# Fitting a minibinder to a bacterial CoA-binding protein

A lone phenylalanine sits in a loop of the site addressed here, on a bacterial CoA-binding protein. The same site includes a loop carrying lysines and glutamates, and helices that present nonpolar side chains.

The target sequence is: MSALEERLLKESKKIAIVGLSKKEEKISNIIANYLDSQGYDIIPVNPNYSEVLNKKCYPSLSDIPRDYEIDLVNIFRPSEEVQPIVKEAITLNIVGIWLQQGIKDEDSWELAAEHNIPMVMDKCIMTYHKALRGF

The starting binder, 93 residues long, is: SKYDILVRVFQRKNPGFGRLLKRFFDAVAAGAPSSVSSKIVHRDLFDDDGDRESDLTVDEEIKYLTYFVVQNYLEDFPPADQAQFRALLAAAQ

In silico complex, binder last:
């Protein structure tokens, strides 16, 4: 595990999860429940729902109240849908962006880098968090 | 199957996760997958609440599901199975 992944997981408290499914069998829901169980404050973002994890679900990152002070944006959408989401994310005062395993976009990485926002791509956030716990 | 106990244990921890594991173990019992892949992420795997237009094949979905399960829960399997699953991960595409 590199220093970046470790830093993002240790420094984050509020994680906005974009593309968080309400369906319990979906990997995004399983991972969100894991992160919630580990003490993270999950902010669901998905235009299809008004509530997920017994929390208000916002249609987009821009709809989240700015006083929530989100730390990390975690994205569970196909790679071709990432850039608009990253364009929203870089307007927030966040510590990083995490693209789930299977999701990567070099243009978005470069855009985030131009705004001094580190991005993890193509890595499972749950796997890295379990490794951080030393288990 | 030898995995029935694990499915029941995980279903008690997270009912939604148990259904995911059931799909995984059914595929393993049927002889699929022969490999795993971290490559496949599709709307049907994460969220597709009104759209059933998926170009993922059953095989591709099972490869990703297997990779996710083995990668995250390796230490929960019997020790004999762990060596096999580590080899499966090492051969991942």
């Amino acid at each position: 595990m590199s220093a970046l992944e470790e830093r993002l997981l240790k420094e984050s408290k509020k994680i906005a999860i974009v593309g968080l499914s309400k369906k319990e069998e979906k990997i995004s829901n399983i991972i969100a429940n894991y992160l919630d169980s580990q003490g993270y404050d999950i902010i669901p973002v998905n235009p299809n729902y008004s509530e997920v994890l017994n929390k208000k679900c916002y249609p987009s990152l821009s709809d989240i109240p700015r006083d929530y002070e989100i730390d990390l944006v975690n994205i569970f959408r196909p790679s071709e849908e990432v850039q608009p989401i990253v364009k929203e994310a870089i307007t927030l005062n966040i510590v990083g962006i995490w693209l789930q395993q299977g999701i990567k976009d070099e243009d978005s990485w470069e855009l985030a880098a131009e705004h001094n926002i580190p991005m993890v791509m193509d890595k499972c956030i749950m796997t890295y968090h379990k490794a951080l716990r030393g288990f | 199957s030898k995995y029935d106990i694990l499915v029941r244990v995980f279903q008690r921890k997270n009912p939604g996760f148990g259904r995911l594991l059931k799909r995984f173990f059914d595929a393993v019992a049927a002889g699929a997958p022969s490999s795993v892949s971290s490559k496949i992420v599709h709307r049907d795997l994460f969220d597709d609440d009104g759209d059933r237009e998926s170009d993922l094949t059953v095989d591709e979905e099972i490869k990703y599901l297997t990779y996710f399960v083995v990668q995250n829960y390796l230490e929960d399997f019997p020790p004999a199975d762990q060596a096999q699953f580590r080899a499966l991960l090492a051969a991942a595409q």

All structures and binding outcomes here come from computation, and none has been measured at the bench. Each design is made from the incumbent, the best design so far, and is compared with it.

## Helix 3 and the adjoining loop

Binder Leu45, in helix 3, only grazes target Lys26 and Ile27. Where is p.Leu45Ala predicted to land relative to the starting design?

On par, so Leu45 stays. Alanine grazes the same residues, although binder Phe46 loses contact with target Phe76, and binder Asp47 with target Ser21. The leucine side chain probably contributes little.

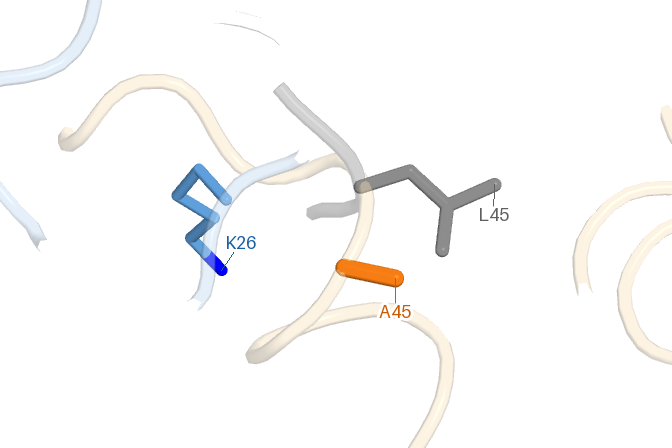
The replacement p.Leu45Ala near target Lys26, with the old side chain gray, the new one orange and the target blue. Here and below, any dashes link polar atoms that lie close in one sampled model; the text follows the consensus of the predictions, so the two can differ.

In the binder's loop, Phe46 rests against target Phe76, and Asp49 forms a salt bridge with target Lys23. Does p.Phe46Val/p.Asp49Asn retain less predicted affinity than the incumbent?

Yes, it retains less, and no reliable pose emerges. Valine lacks the ring and asparagine the charge, so either loss could be responsible.

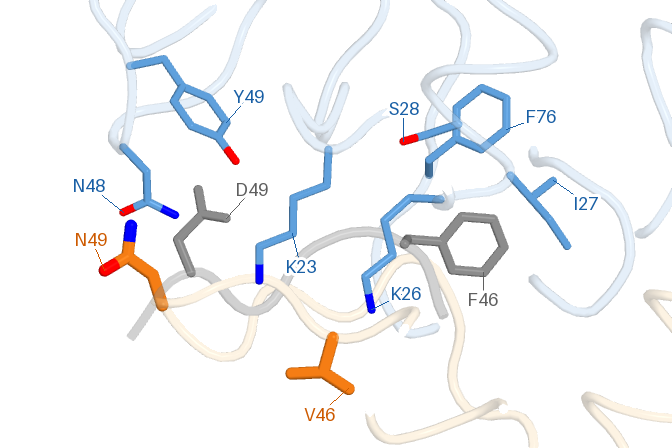
The p.Phe46Val/p.Asp49Asn design laid onto the earlier pose, with target residues including Lys23, Lys26 and Phe76.

Binder Phe17, in helix 2, lies against target Ile30, while binder Phe46 meets target Phe76. Is p.Phe17Trp/p.Phe46Met expected to bind worse?

Yes, worse. The binder cannot be placed with confidence, so its new contacts are unknown. Tryptophan may be too bulky, or flexible methionine may be a poor substitute for a flat ring.

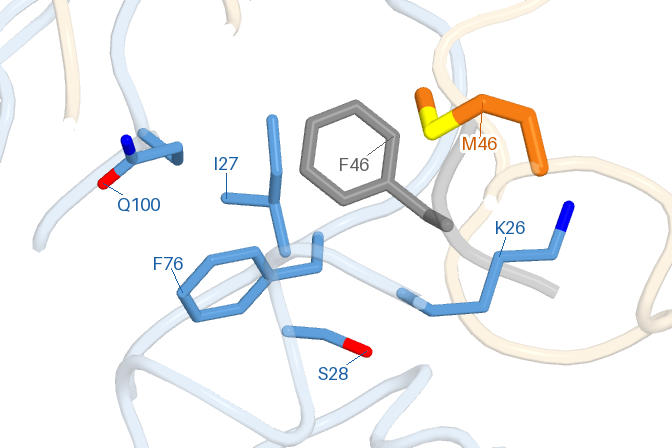
The replacement p.Phe46Met laid onto the earlier pose, near target Lys26, Ile27 and Phe76.

Binder Asp44, in helix 3, makes a hydrogen bond through its backbone to target Lys26. Would p.Asp44Ala help or hurt the modelled interaction?

It helps greatly, and this design becomes the incumbent. Ala44 forms a backbone-to-backbone hydrogen bond with target Ile27, while binder Phe68 loses its packing with target Met126. A small, uncharged side chain plausibly lets helix 3 settle beside the nonpolar isoleucine without the cost of stripping water from a carboxylate.

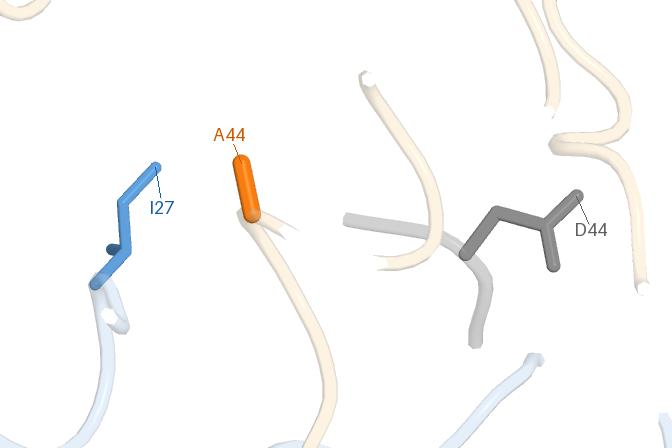
The replacement p.Asp44Ala beside target Ile27, with the old binder laid onto the new pose.

Binder Phe17 now touches target Glu25, Ile27 and Ile30. Binder Phe46 nestles among target Phe76, Arg77, Pro78 and Ile103, its backbone bonded to target Lys26. Does p.Phe17Tyr/p.Phe46Thr favour or disfavour predicted binding?

It strongly disfavours it. Tyr17 keeps only target Ile30, Thr46 just brushes target Lys23, and the pose shifts. Hydrogen bonds from binder Arg43, Ala44 and Asp47 to target Lys26, Ile27 and Ser21, respectively, disappear. New links from binder Leu45 and Asp51 to target Lys26, and from Asp51 to target Arg77, apparently do not compensate. Threonine is probably too small to fill the ring's place, though Tyr17 may share the blame.

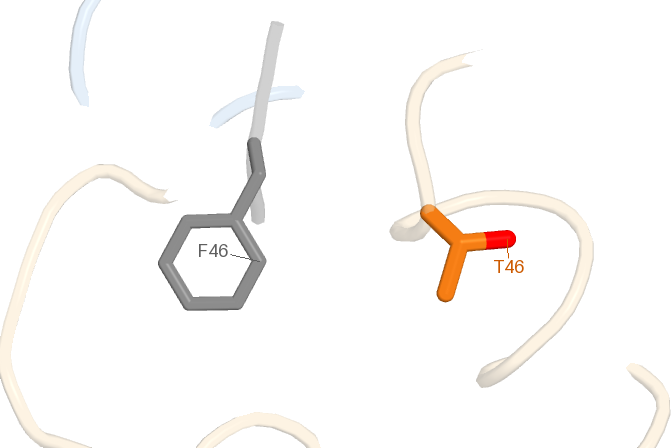
The replacement p.Phe46Thr, with the old binder laid onto the new pose.

Farther along the loop, binder Asp55 makes faint contact with target Ser79 and Gly102. Where does p.Asp55Gly land against the incumbent in the predictions?

About level, and Asp55 stays. Glycine has no lasting contact with the target, which suggests that the aspartate adds little.

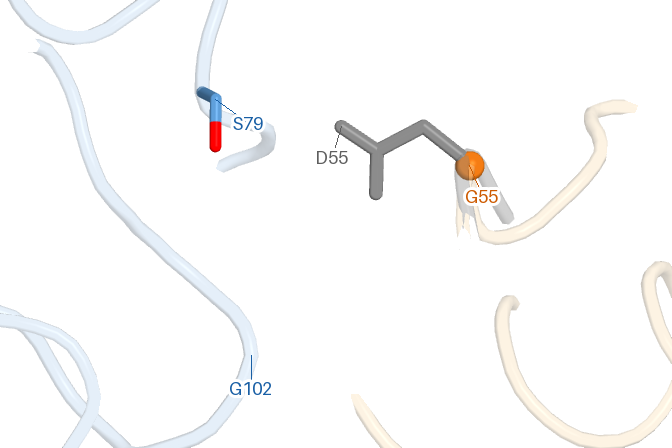
The replacement p.Asp55Gly with target Ser79 and Gly102.

## Helix 4 and its partners in the loop

Binder Phe68, in helix 4, presses on target Ile27, Ile31 and Cys124, while binder Asp55 skims target Ser79 and Gly102. Does p.Asp55Ser/p.Phe68Arg retain less computed affinity?

Yes, far less. Arg68 lies against target Ile30 instead, and Ser55 grazes target Gly102. Binder Tyr64 loses its hydrogen bond to target Gln101, although binder His42 and Leu56 gain packing with target Pro78 and Gly102, respectively. Since position 55 tolerates glycine, the likelier cause is a charged side chain replacing a ring on a nonpolar patch.

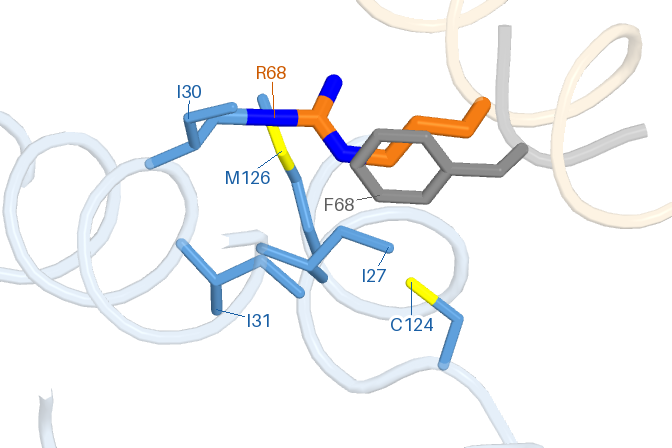
The replacement p.Phe68Arg among target Ile27, Ile30, Ile31, Cys124 and Met126.

Binder Tyr64 touches target Ile27, Gln101 and Gly102 and hydrogen-bonds to the Gln101 backbone. Along the same helix, binder Gln71 rests on target Thr127. Is p.Tyr64Leu/p.Gln71Gly predicted to bind worse?

No, better, and both replacements join Ala44 in the incumbent. Leu64 keeps the packing with target Gln101, while Gly71 scarcely reaches target Thr127. These reduced contacts do not explain the gain, and neither replacement can be credited alone.

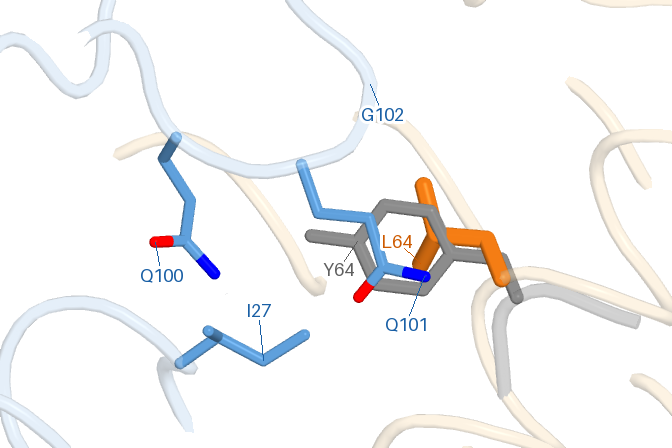
The replacement p.Tyr64Leu with target Ile27, Gln100, Gln101 and Gly102.

In this incumbent, binder Asp49 forms salt bridges with target Lys23 and Lys26. Would p.Asp49Tyr help or hurt the predicted interaction?

It hurts badly. The new tyrosine finds no stable contact with the target. The lysines most likely need a negative partner here, which a neutral ring cannot supply.

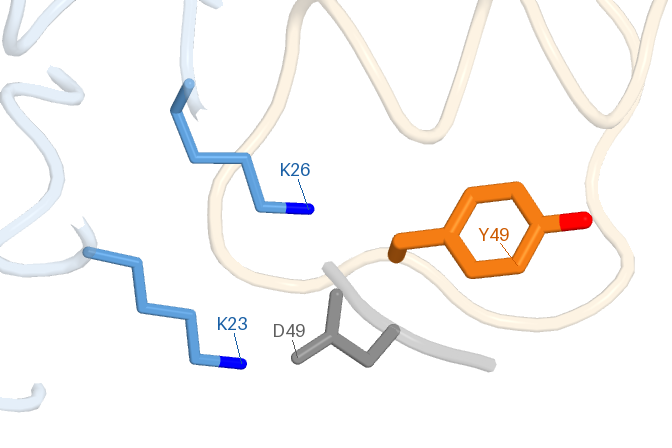
The replacement p.Asp49Tyr with target Lys23 and Lys26.

Binder Asn72, in helix 4, lies against target Met126, Thr127 and Lys130. It hydrogen-bonds to the side chain and backbone of Thr127, and through its own backbone to Lys130. Binder Phe46 occupies the pocket around target Phe76. Does p.Phe46Arg/p.Asn72Arg favour or disfavour modelled binding?

It disfavours it heavily, leaving no trustworthy pose. Long, charged arginine may suit neither the ring's pocket nor asparagine's short-range bonds, but the effects cannot be separated.

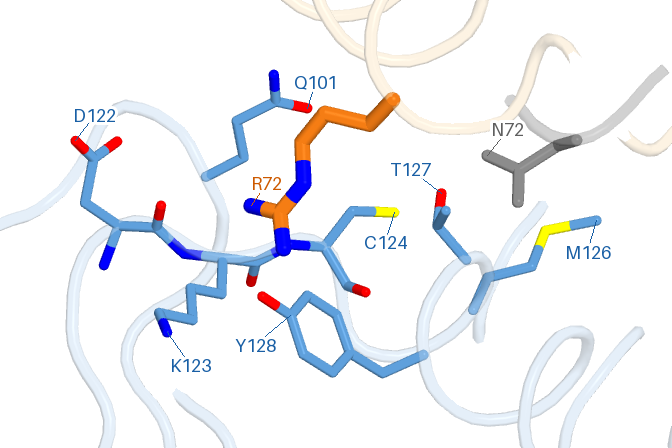
The replacement p.Asn72Arg laid onto the earlier pose, with target residues including Cys124, Met126 and Thr127.

Binder Tyr67, also in helix 4, hardly touches target Gln101, whereas its neighbour Phe68 covers target Ile27, Ile30, Ile31 and Cys124. Where is p.Tyr67Phe/p.Phe68His expected to land relative to the incumbent?

Below it. Phe67 gains packing with target Thr127, but His68 keeps only target Ile31. The smaller, more polar histidine probably covers the patch poorly, although an effect of Phe67 cannot be excluded.

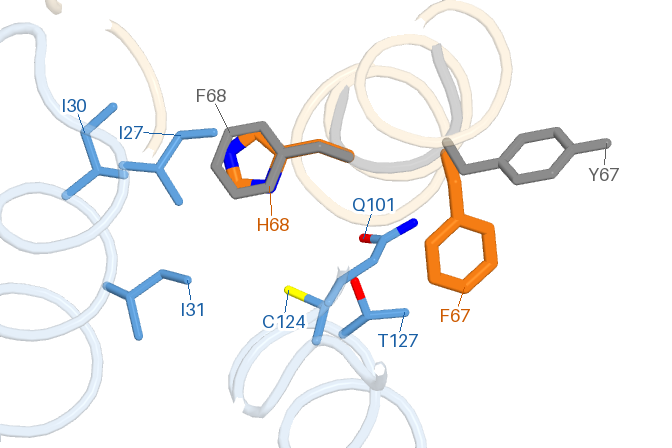
The replacements p.Tyr67Phe/p.Phe68His with target Ile27, Ile30, Ile31, Gln101, Cys124 and Thr127.

Binder Phe46 still sits among target Phe76, Arg77, Pro78 and Ile103, and binder Asn72 still bonds to target Thr127 and Lys130. Does p.Phe46Ile/p.Asn72Gly retain less predicted affinity?

Yes, much less, and its placement on the target is uncertain. Branched isoleucine may fit badly where a flat ring lies, while glycine removes the amide and may loosen the helix. Either or both could matter.

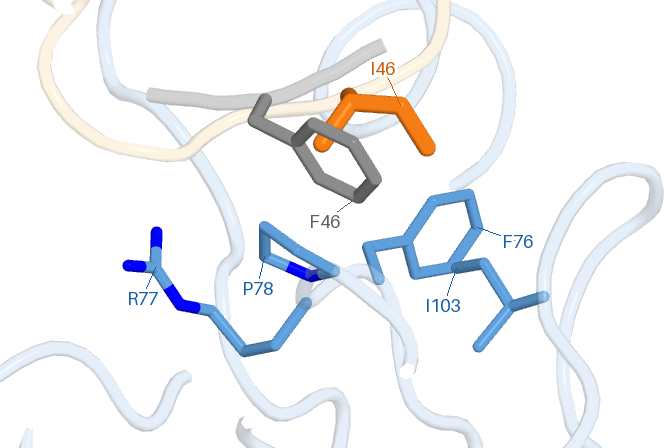
The replacement p.Phe46Ile with target Phe76, Arg77, Pro78 and Ile103.

## The target's lysines, Phe76 pocket and Thr127 helix

Binder Asp49 pairs with target Lys23 and Lys26. Is p.Asp49Glu expected to bind worse?

No, about equally, so Asp49 stays. Glutamate makes the same salt bridges. Taken with the tyrosine result, this suggests that charge matters more here than exact length.

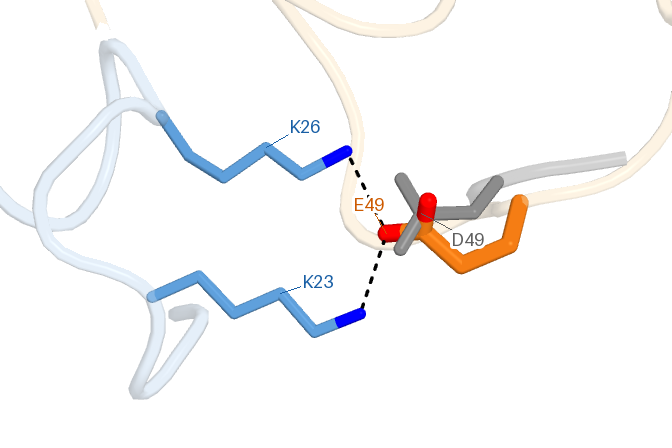
The replacement p.Asp49Glu with target Lys23 and Lys26.

Binder Phe46 packs against target Phe76, Arg77, Pro78 and Ile103, with a backbone hydrogen bond to target Lys26. Would p.Phe46Tyr help or hurt the computed interaction?

Neither, really, and Phe46 stays. Tyrosine preserves all those contacts. Every design with a nonaromatic residue here fares worse, so the ring seems to be what counts, although each of those designs also carries another replacement.

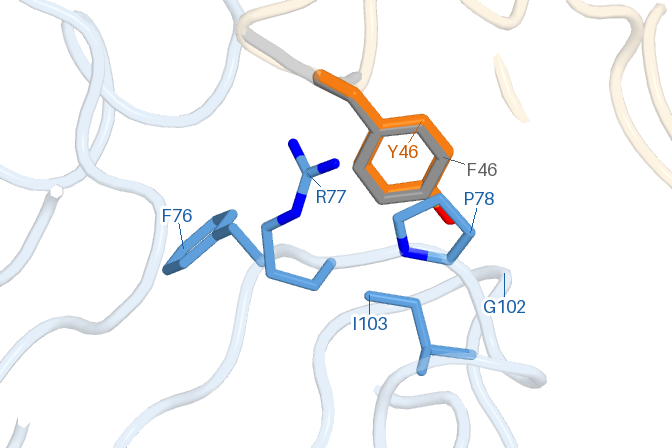
The replacement p.Phe46Tyr among target Phe76, Arg77, Pro78, Gly102 and Ile103.

Binder Asn72 touches target Met126, Thr127 and Lys130, hydrogen-bonding to the threonine and the lysine. Does p.Asn72Gln favour or disfavour predicted binding?

It disfavours it. Gln72 keeps the packing with target Met126 and the backbone bond to Lys130, but lets go of Thr127. Binder Phe68 also loses target Cys124, while binder Leu45 gains packing with target Ile27 and binder Gly71 a backbone bond to target Lys130. The extra methylene probably carries the amide out of register with the threonine.

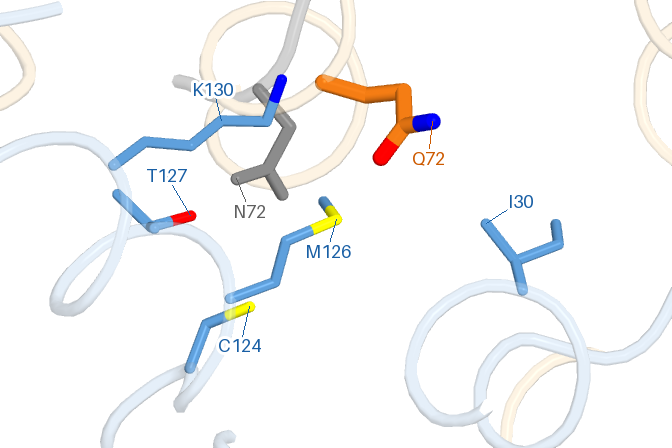
The replacement p.Asn72Gln with target Ile30, Cys124, Met126, Thr127 and Lys130.

## Around target Arg77, Gln101 and Glu80

Binder Asp48, in the loop, forms a salt bridge with target Arg77 and a backbone hydrogen bond to target Lys26. Binder Leu64 leans on target Gln101. Where does p.Asp48Trp/p.Leu64Ser land in the predictions?

Far below the incumbent. Trp48 lies against target Arg77 without the aspartate's polar links, and Ser64 only brushes target Gln101. Binder Arg52 gains packing with target Pro78. The lost charge pair and the lost leucine packing are both plausible causes.

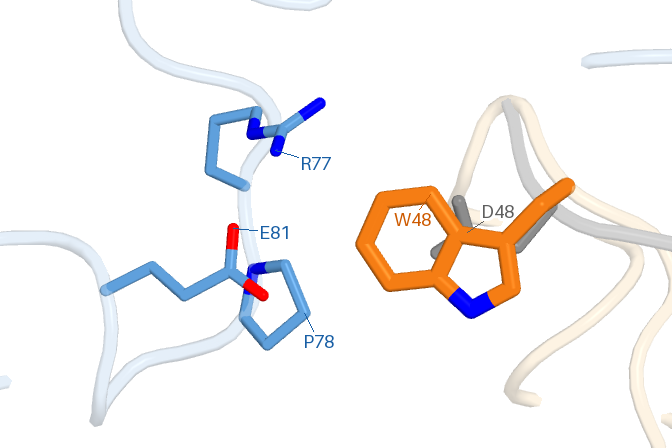
The replacement p.Asp48Trp with target Arg77, Pro78 and Glu81.

Binder Tyr67 grazes target Gln101, and binder Phe85, in helix 5, has no persistent target contact. Does p.Tyr67Arg/p.Phe85Ala retain less modelled affinity?

No, it holds more, and both replacements enter the incumbent. Arg67 still only grazes target Gln101, and Ala85 makes no steady contact. Elsewhere, binder Leu64 gains a backbone hydrogen bond to target Gln101, and binder Tyr73 packs against target Met126. The replaced residues' own contacts do not explain the gain, which may reflect a small adjustment of helix 4.

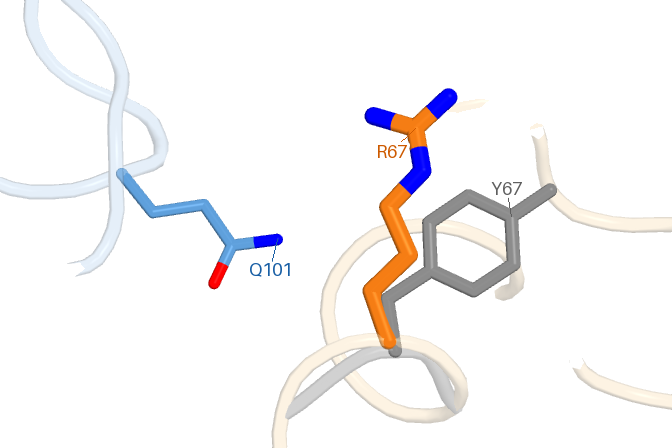
The replacement p.Tyr67Arg with target Gln101.

Binder Asp55 now sits near target Glu80, another negative charge. Is p.Asp55Glu predicted to bind worse?

No, about equally, and Asp55 stays. Glutamate remains close to target Glu80, so any repulsion presumably persists.

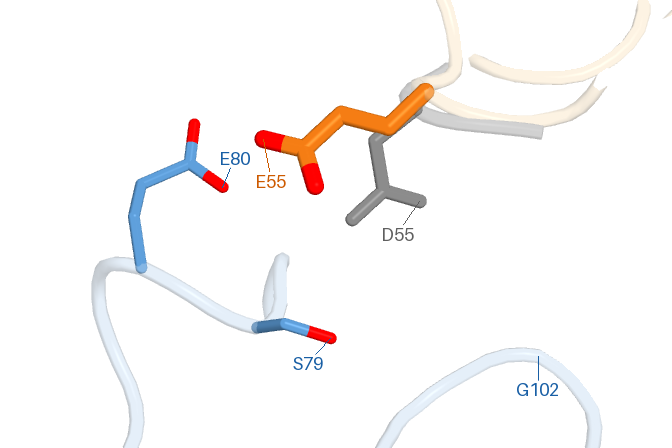
The replacement p.Asp55Glu with target Ser79, Glu80 and Gly102.

## The whole interface

The best design of the series carries p.Asp44Ala/p.Tyr64Leu/p.Tyr67Arg/p.Gln71Gly/p.Phe85Ala. It is predicted to bind far better than the start, and its interface is modelled with confidence.

Its sequence is: SKYDILVRVFQRKNPGFGRLLKRFFDAVAAGAPSSVSSKIVHRALFDDDGDRESDLTVDEEIKLLTRFVVGNYLEDFPPADQAQARALLAAAQ

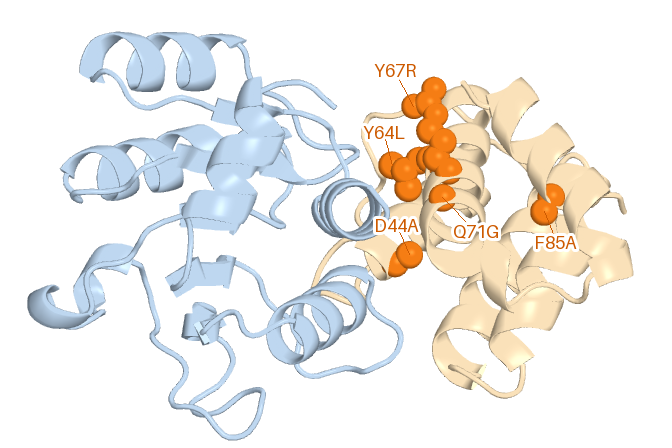
The whole final complex, with the target pale blue, the binder pale orange and side chains that differ from the start as orange spheres.

In the binder's helix 3 and loop, the predictions favour small, neutral alanine over aspartate at position 44, beside target Ile27. They favour phenylalanine or tyrosine at 46, against target Phe76, Arg77, Pro78 and Ile103, and either acidic residue at 49, facing target Lys23 and Lys26. Binder Asp48, paired with target Arg77, also appears worth keeping. Binder Asp47 hydrogen-bonds to target Ser21, Asn46, Asn48 and Tyr49, but no design tests it.

In helix 4, they favour a large nonpolar ring at binder position 68, over target Ile27, Ile31 and Cys124, and asparagine at 72, bonded to target Thr127. Binder Leu64 with Gly71, and Arg67 with Ala85, are supported only as pairs. Binder positions 45 and 55 tolerate the replacements tried.

The predictions argue most directly against exchanging the binder's acid at 49 for a neutral ring or lengthening its amide at 72. On the less direct evidence of paired replacements, a binder should also avoid nonaromatic residues at 46 and polar or charged ones at 68.